# Designing a minibinder for a bacterial uracil-DNA glycosylase-like domain-containing protein

Target sequence: MLLPTESECRNFDDKWASFLSSDKTNKNIFKLRKHVLEYESEQLIPIKRDKRPPLLLILGNPASHSVKEGMFFSFEGNKKEHRFWTRILKPAGVLNLSYDSNLPVKKLNEQRKKQLLALDYESPFRIGLCVFITIPSAPGGKWGGVAGVQKLIGIRALRLLEIGETKRIQLCVKKFIGTNGKVVVFQKNAWNALRSSKDPEYKLALAKDGKLKGRLKEMTKIPLLGVPPTRLAGPCSKILRQLVEE

Starting binder: MTVEELLEELLEVLIEIRKAARKSGDEEAVDVLDIAIQSVVTAMTINRNKDALGGPETGLTPPLDDDD

Backbone model:
Amino acid sequence: MLLPTESECRNFDDKWASFLSSDKTNKNIFKLRKHVLEYESEQLIPIKRDKRPPLLLILGNPASHSVKEGMFFSFEGNKKEHRFWTRILKPAGVLNLSYDSNLPVKKLNEQRKKQLLALDYESPFRIGLCVFITIPSAPGGKWGGVAGVQKLIGIRALRLLEIGETKRIQLCVKKFIGTNGKVVVFQKNAWNALRSSKDPEYKLALAKDGKLKGRLKEMTKIPLLGVPPTRLAGPCSKILRQLVEE
Amino acid sequence: MTVEELLEELLEVLIEIRKAARKSGDEEAVDVLDIAIQSVVTAMTINRNKDALGGPETGLTPPLDDDD
């Protein structure tokens, strides 16, 4: 929630124009309503079940182009698979997905979404994917990540949003995980909001050493693991490999 | 009326009450109303997504207030 002064209102209008233009898909996924900003987001939490233990992977916020494609870490025009799949999840043994490189990009993303929802993949886990902050942004630049969302809406509005996002995640965990599963968090704000009060605040050094471990806030039977961010693919994959080897 | 329509009306009422509280300088009331407004926005988001089956989700952010 924003409580703008006159100066903050002018500043937001300029920020909003810059944010919208940072990725051409933003005009298709955002609507500024009278009192709220509406947007499309992403979540891939399969309803289908099997005997594999559930693992919920929580990212920071979605990339605008991935929201448009309907697939986390989507294939783009060059048809290259994102490092999340090739350098993090696959080498860790968490999730190995195949694809037909002859398909157009739209069909590649549709196929992958279908595989994930149908549990049609090689993994020791039943995989769920979601984000902590649902507001998408253009990756890699001024507006990248949760920090970019903070620049757009301000710290006060972000903290209020985090309260609602925490509740949403807790409901998702109750529905998806039950009693015998784990949650992995790839982002600082997500860890700090979701951890129990007994757990340490996010520190990259702890995440790199596999020591950022705790329990989910208000659901302390659910283990919570903090890992390095996805841009640090090697360190991130190393900690996830330890999870598979348990 | 639908649940969404009722929540939208409640949201507008809460925003007007917050405007009045801000004009009177009641900062404590404004803070409590911010939490209430966020709770309504969260309820709207949950209601919109209750039938979602693991696909893309619609999200909402707290209201942009232009009454200053």

All structures and binding outcomes here are computer predictions, not measurements.

## Design 1

Do the binder swaps D34→H and L60→E push predicted affinity up or down?

Far down, so the starting binder remains the incumbent, the best design so far. Its helical D34 forms a salt bridge with target R156, and its strand residue L60 rests against target E38. The variant has no reliable pose. Losing the bridge or placing two acids together could each be responsible.

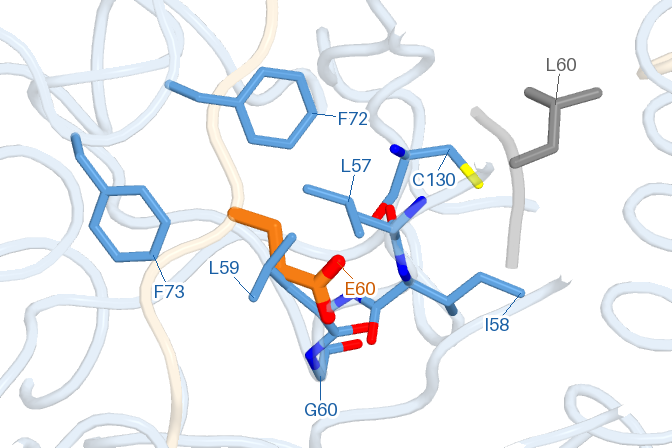
L60→E laid onto the earlier pose, with the old side chain gray, the new one orange, and target residues including L57, F72 and F73 blue. Throughout, dashed lines are the polar contacts of just the one model drawn; the discussion ignores those that don't recur across predictions.

## Design 2

Does the variant with G55→L and P62→Q retain less predicted affinity than the incumbent?

No, about the same, and neither swap is kept. In the binder's loop, L55 only grazes target Q43 and K113, as glycine did. On the strand, Q62 adds target L2 to proline's contact with M1, without evident benefit.

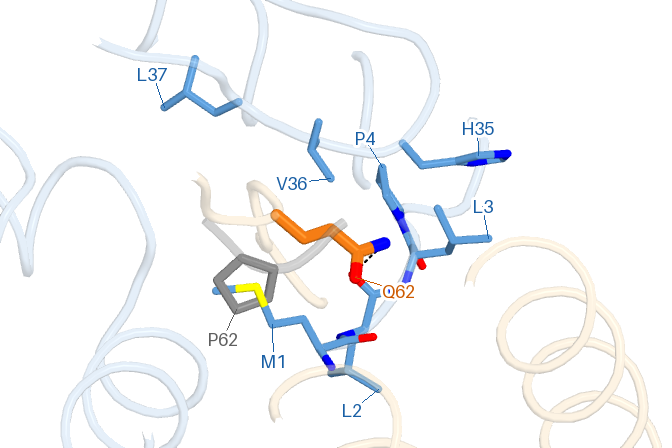
P62→Q with target M1, L2 and H35.

## Design 3

Is predicted binding better, worse or tied with L53→F and T61→F?

Better, and both swaps carry forward. Binder position 53 trades target I47 for I45, K175 and F176. F61 keeps threonine's backbone hydrogen bond and side-chain contact with target L37, while also reaching M1, I135 and I153. Larger rings plausibly cover more hydrophobic surface, though either swap could account for the gain.

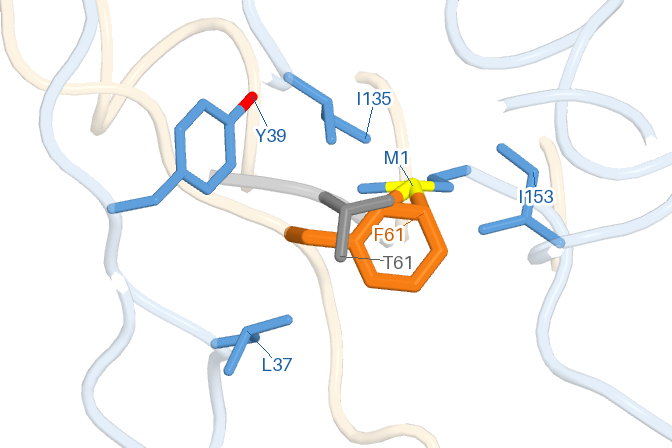
T61→F with target M1, L37, I135 and I153.

## Design 4

Consider I35→Y with D65→N. Do they raise, lower or preserve predicted binding?

They raise it, and both join the incumbent. On the binder's second helix, Y35 settles against target L160, which isoleucine only brushed. In the tail, N65 has no lasting contact, where aspartate skimmed target C9. The ring's fuller packing may help, but new backbone hydrogen bonds from binder K50 and A52 to target K175 and Q43 also appear.

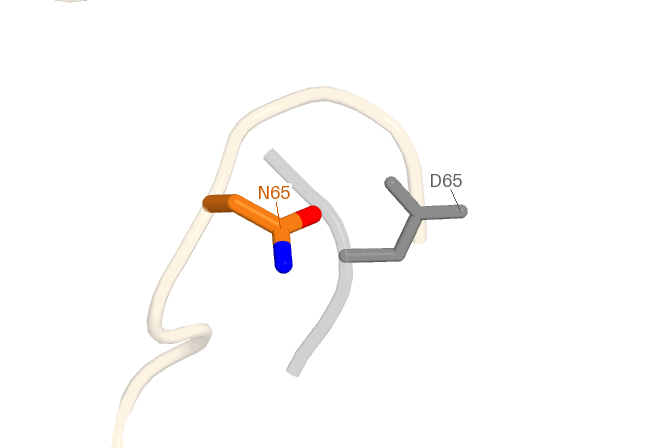
D65→N, with the old binder laid onto the new pose and no target residue near enough to draw.

## Design 5

Suppose P63→V is introduced. Is binding predicted to drop?

No, it is predicted to rise, and V63 stays. Just beyond the binder's strand, proline leans on target H35. Valine instead forms a backbone hydrogen bond with H35 and nestles against target L32 and L37. Proline lacks a backbone NH, so the swap probably lets the strand pairing extend while adding hydrophobic contact.

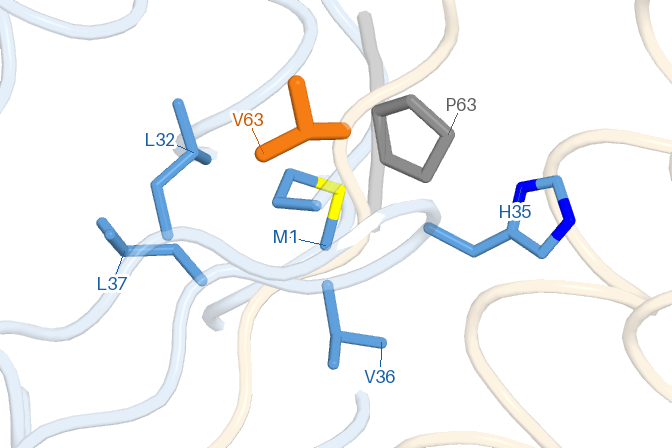
P63→V with target L32, H35 and L37.

## Design 6

What does T42→I do to predicted affinity?

It reduces it sharply, so T42 stays. Both side chains lie against target G164 from the binder's second helix, and binder D34 loses its packing against target R156. The close approach to a glycine may leave little room for isoleucine, but the contacts do not explain so large a fall.

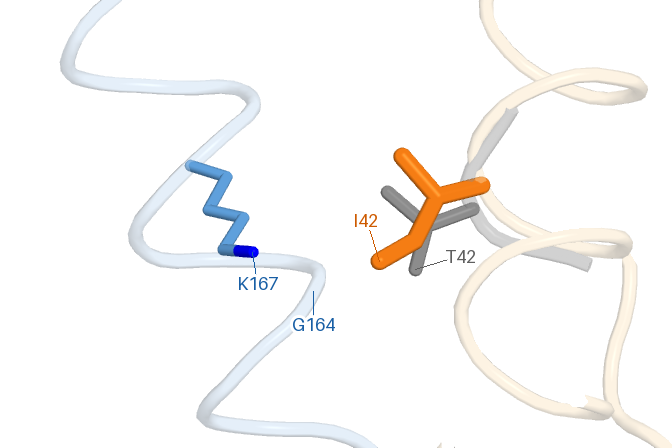
T42→I with target G164 and K167.

## Design 7

Which way does L60→K move predicted affinity?

Far down, and the incumbent stands. Leucine lies against target E38, whereas lysine forms a salt bridge with it and touches V36. However, the pose shifts: binder R48 loses its own bridge to E38, and binder Y35 leaves target L160 and I163. Together with design 1, this suggests that position 60 suits a hydrophobic side chain better than either charge.

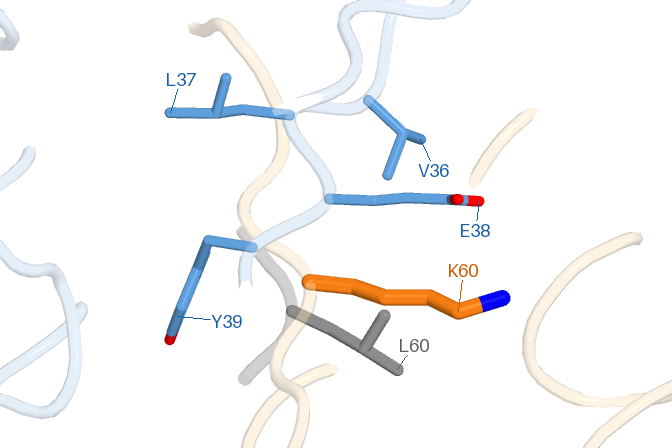
L60→K with target V36 and E38.

## Design 8

Does the G55→S variant hold less predicted affinity than the incumbent?

Yes, it holds less and is dropped. Serine, like glycine, makes only glancing contact with target Q43 and K113. The contacts offer no explanation, and a strict need for glycine in this loop is doubtful, since design 2 ties with leucine here.

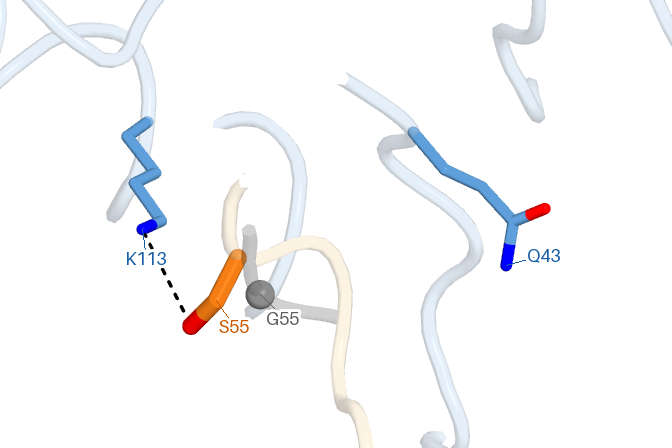
G55→S with target Q43 and K113.

## Design 9

How would you rate predicted binding with E57→W: better, worse or tied?

Better, making this the incumbent. Just before the binder's strand, glutamate touches target Q43 and forms a salt bridge with R168. Tryptophan keeps the backbone hydrogen bond to target S41 and spreads across S41, E42, Q43, T134 and R168. Binder G54 also gains a backbone hydrogen bond to target K113. Broad packing apparently outweighs the lost charge pair.

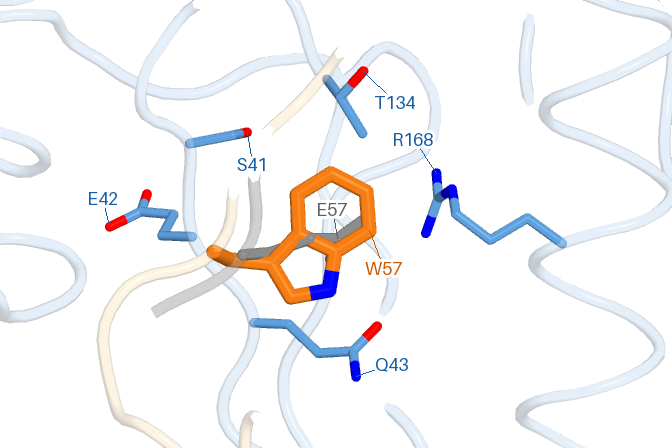
E57→W with target S41, E42, Q43, T134 and R168.

## Design 10

Take T58→I with D67→K. Is predicted binding raised, lowered or preserved?

Roughly preserved, and neither swap is adopted. On the binder's strand, I58 adds target E40 to threonine's contact with E38. In the tail, K67 pairs with target D13, where aspartate had no stable partner. These gains may be too exposed to matter, or offset by binder L60 losing target V36.

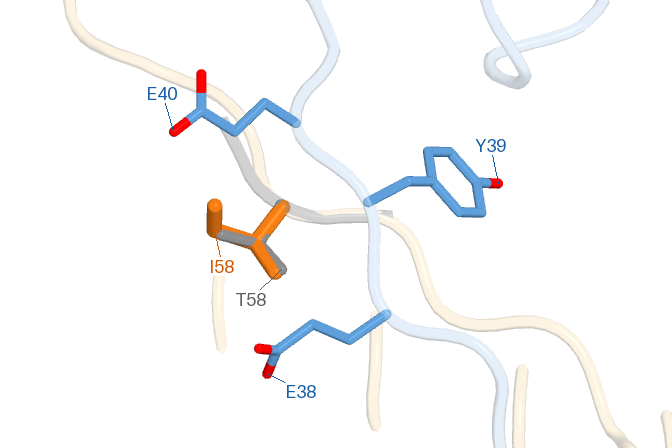
T58→I with target E38, Y39 and E40.

## Design 11

Assume V41→F is made. Is binding expected to fall?

Yes, and valine is retained. From the binder's second helix, the ring presses on target V36, which valine scarcely reaches. Meanwhile binder E12, W57 and F61 lose contact with target H35, E42 and L2, respectively. Despite some new contacts elsewhere, the added bulk seems to unsettle the fit.

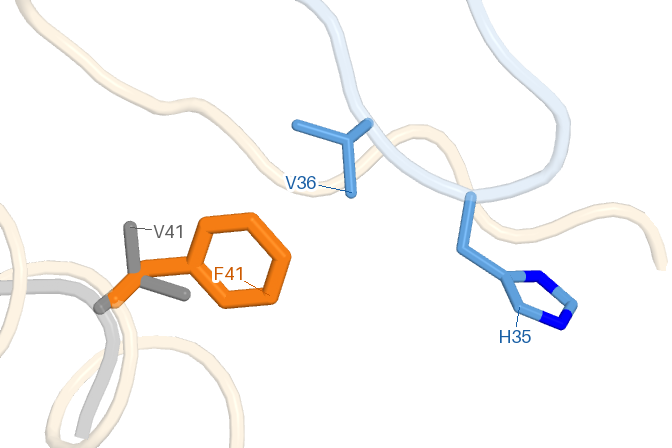
V41→F with target H35 and V36.

## Design 12

What effect does Q38→M have on predicted affinity?

Essentially none, so Q38 remains. On the binder's second helix, glutamine meets target L160, and methionine reaches L161 too. The tie suggests that glutamine's amide is dispensable, but that extra hydrophobic contact here buys little.

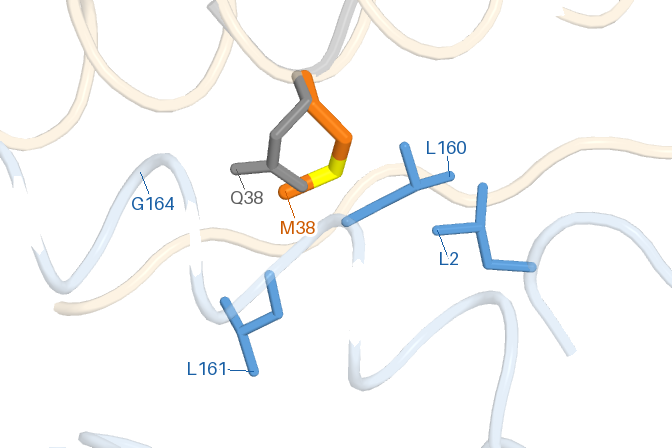
Q38→M with target L160, L161 and G164.

## Design 13

Would you expect T58→I with L64→I to send affinity up or down?

Neither, the prediction suggests, and the incumbent holds. Binder I58 again touches target E38 and E40. In the tail, I64 sits against target L2, where leucine only skimmed M1 and L2. Binder F61 gives up target L2 and gains A157, so packing seems merely redistributed.

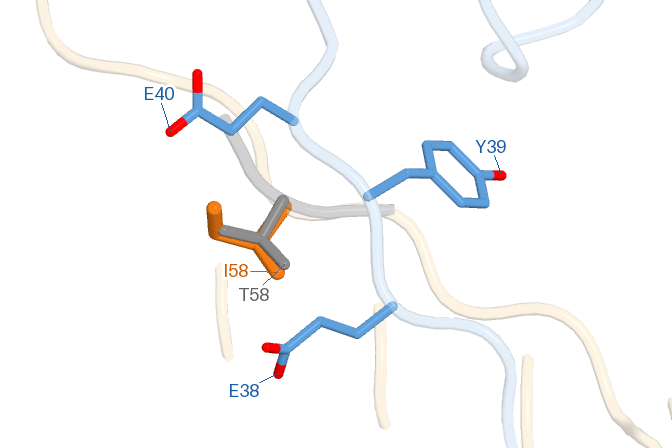
T58→I with target E38, Y39 and E40.

## Design 14

Does the variant with E12→N and P62→W keep less predicted affinity than the incumbent?

Yes, and both swaps are discarded. On the binder's first helix, E12 forms a salt bridge with target K34 and touches H35, while asparagine sustains neither contact. W62 reaches target H35 but lacks proline's backbone hydrogen bond to target L2. Either loss could matter.

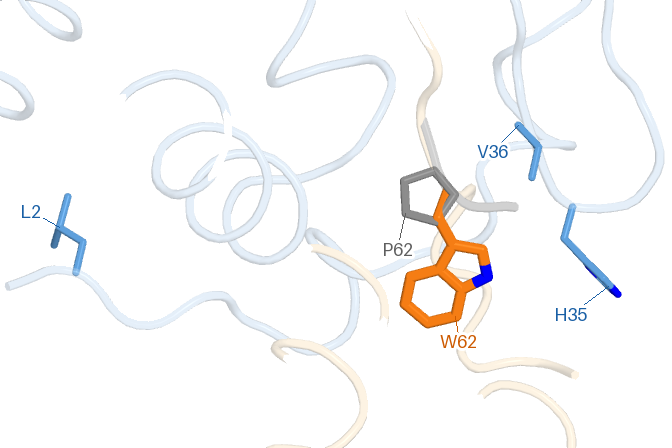
P62→W with target L2, H35 and V36.

## Design 15

Better, worse or tied: where do E8→I and Q38→T leave predicted binding?

Worse, so neither is kept. Position 8, on the binder's first helix, has no persistent target contact either way. T38 still meets target L160, though binder L60 loses target V36. The contacts explain little, but both new residues are β-branched and may suit helices less well.

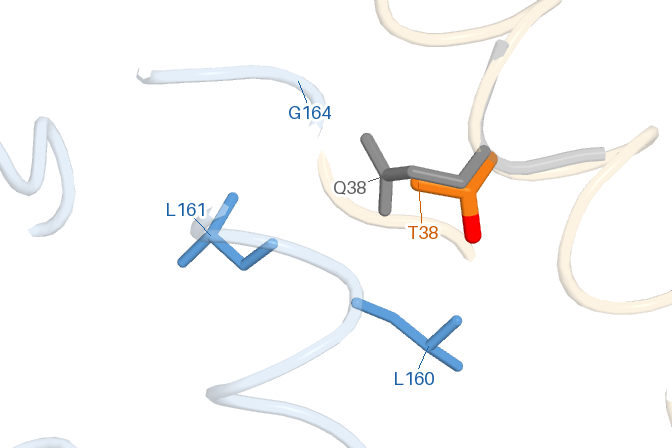
Q38→T with target L160, L161 and G164.

## Design 16

Consider D31→S with L64→A. Does predicted binding rise, fall or hold?

It holds about level, and the incumbent stays. On the binder's second helix, S31 replaces a salt bridge to target R156 with a hydrogen bond. A64 trades faint contact with target M1 and L2 for a backbone hydrogen bond to M1. Either both original side chains are dispensable or the effects cancel.

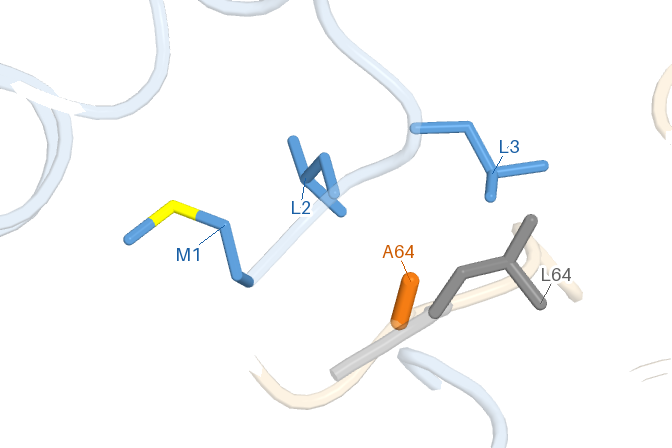
L64→A with target M1, L2 and L3.

## Design 17

If D31→E and Y35→F are introduced, is binding predicted to drop?

No, it is predicted to stay about level, and neither swap is taken up. Binder E31 loses the salt bridge and only grazes target R156. Binder F35 covers target L160 and I163 just as tyrosine does. This suggests that the ring matters more than its hydroxyl, and again that the bridge from position 31 is optional.

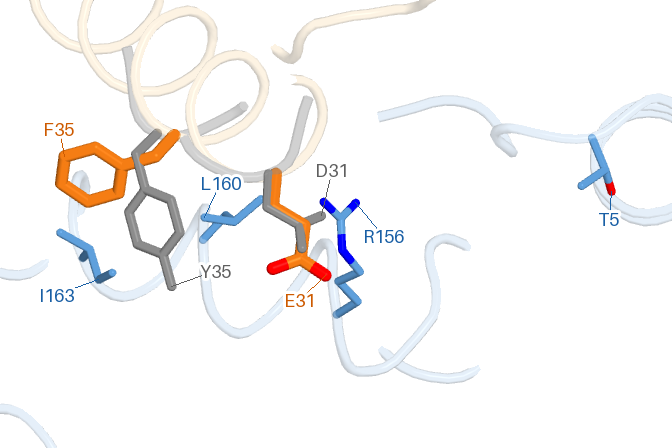
Y35→F and D31→E with target R156, L160 and I163.

## Design 18

What do I46→T and F61→A do to predicted affinity?

They reduce it, and the incumbent is unchanged. On the binder's second helix, T46 largely loses isoleucine's hold on target L171. A61 keeps the backbone hydrogen bond to target L37 but abandons M1, L2, I135, I153 and L161. Lost hydrophobic packing is the likely cause, though the two swaps cannot be separated.

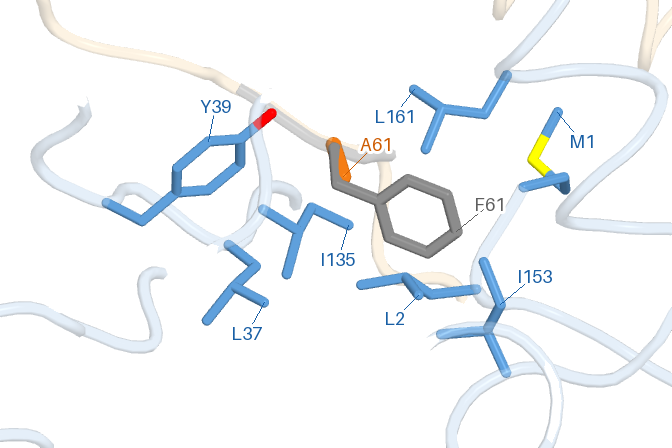
F61→A with target M1, L2, L37, I135, I153 and L161.

## What this target wants

Design 9 is the overall best, carrying I35→Y, L53→F, E57→W, T61→F, P63→V and D65→N. It has a confidently modelled interface and far better predicted binding than the start.

Final binder: MTVEELLEELLEVLIEIRKAARKSGDEEAVDVLDYAIQSVVTAMTINRNKDAFGGPWTGLFPVLNDDD

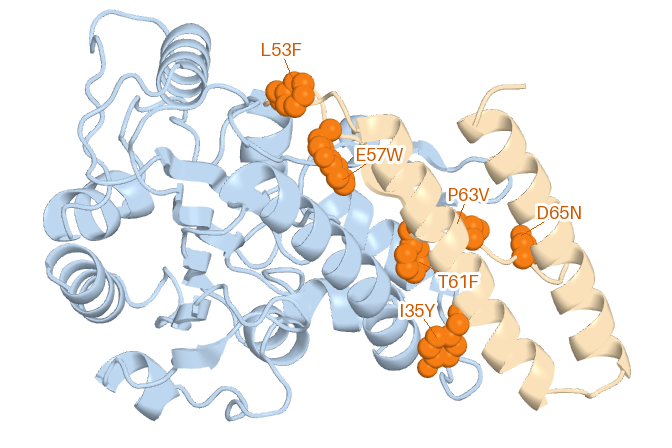
The final complex, with the target pale blue, the binder pale orange, and side chains that differ from the start as orange spheres.

The predictions favor backbone pairing from binder positions 57, 59, 61 and 63 to target S41, Y39, L37 and H35. Along this stretch, they favor a broad aromatic at 57, leucine at 60, and a hydrophobic residue with a backbone NH at 63. A ring at 61, filling the patch around target I135 and I153, also appears useful.

On the binder's helices, the predictions favor an aromatic at 35 over target L160 and I163, threonine at 42 against G164, and a hydrophobe at 46 against L171. They also favor acids at 12 and 34, facing target K34 and R156. Evidence for 12, 34, 35, 46 and 61, as for the loop's F53, comes only from paired swaps.

The predictions argue against charge at binder position 60, extra bulk at 41 or 42, and serine at 55. Added contacts at 38, 58, 64 and 67 bring no clear predicted gain.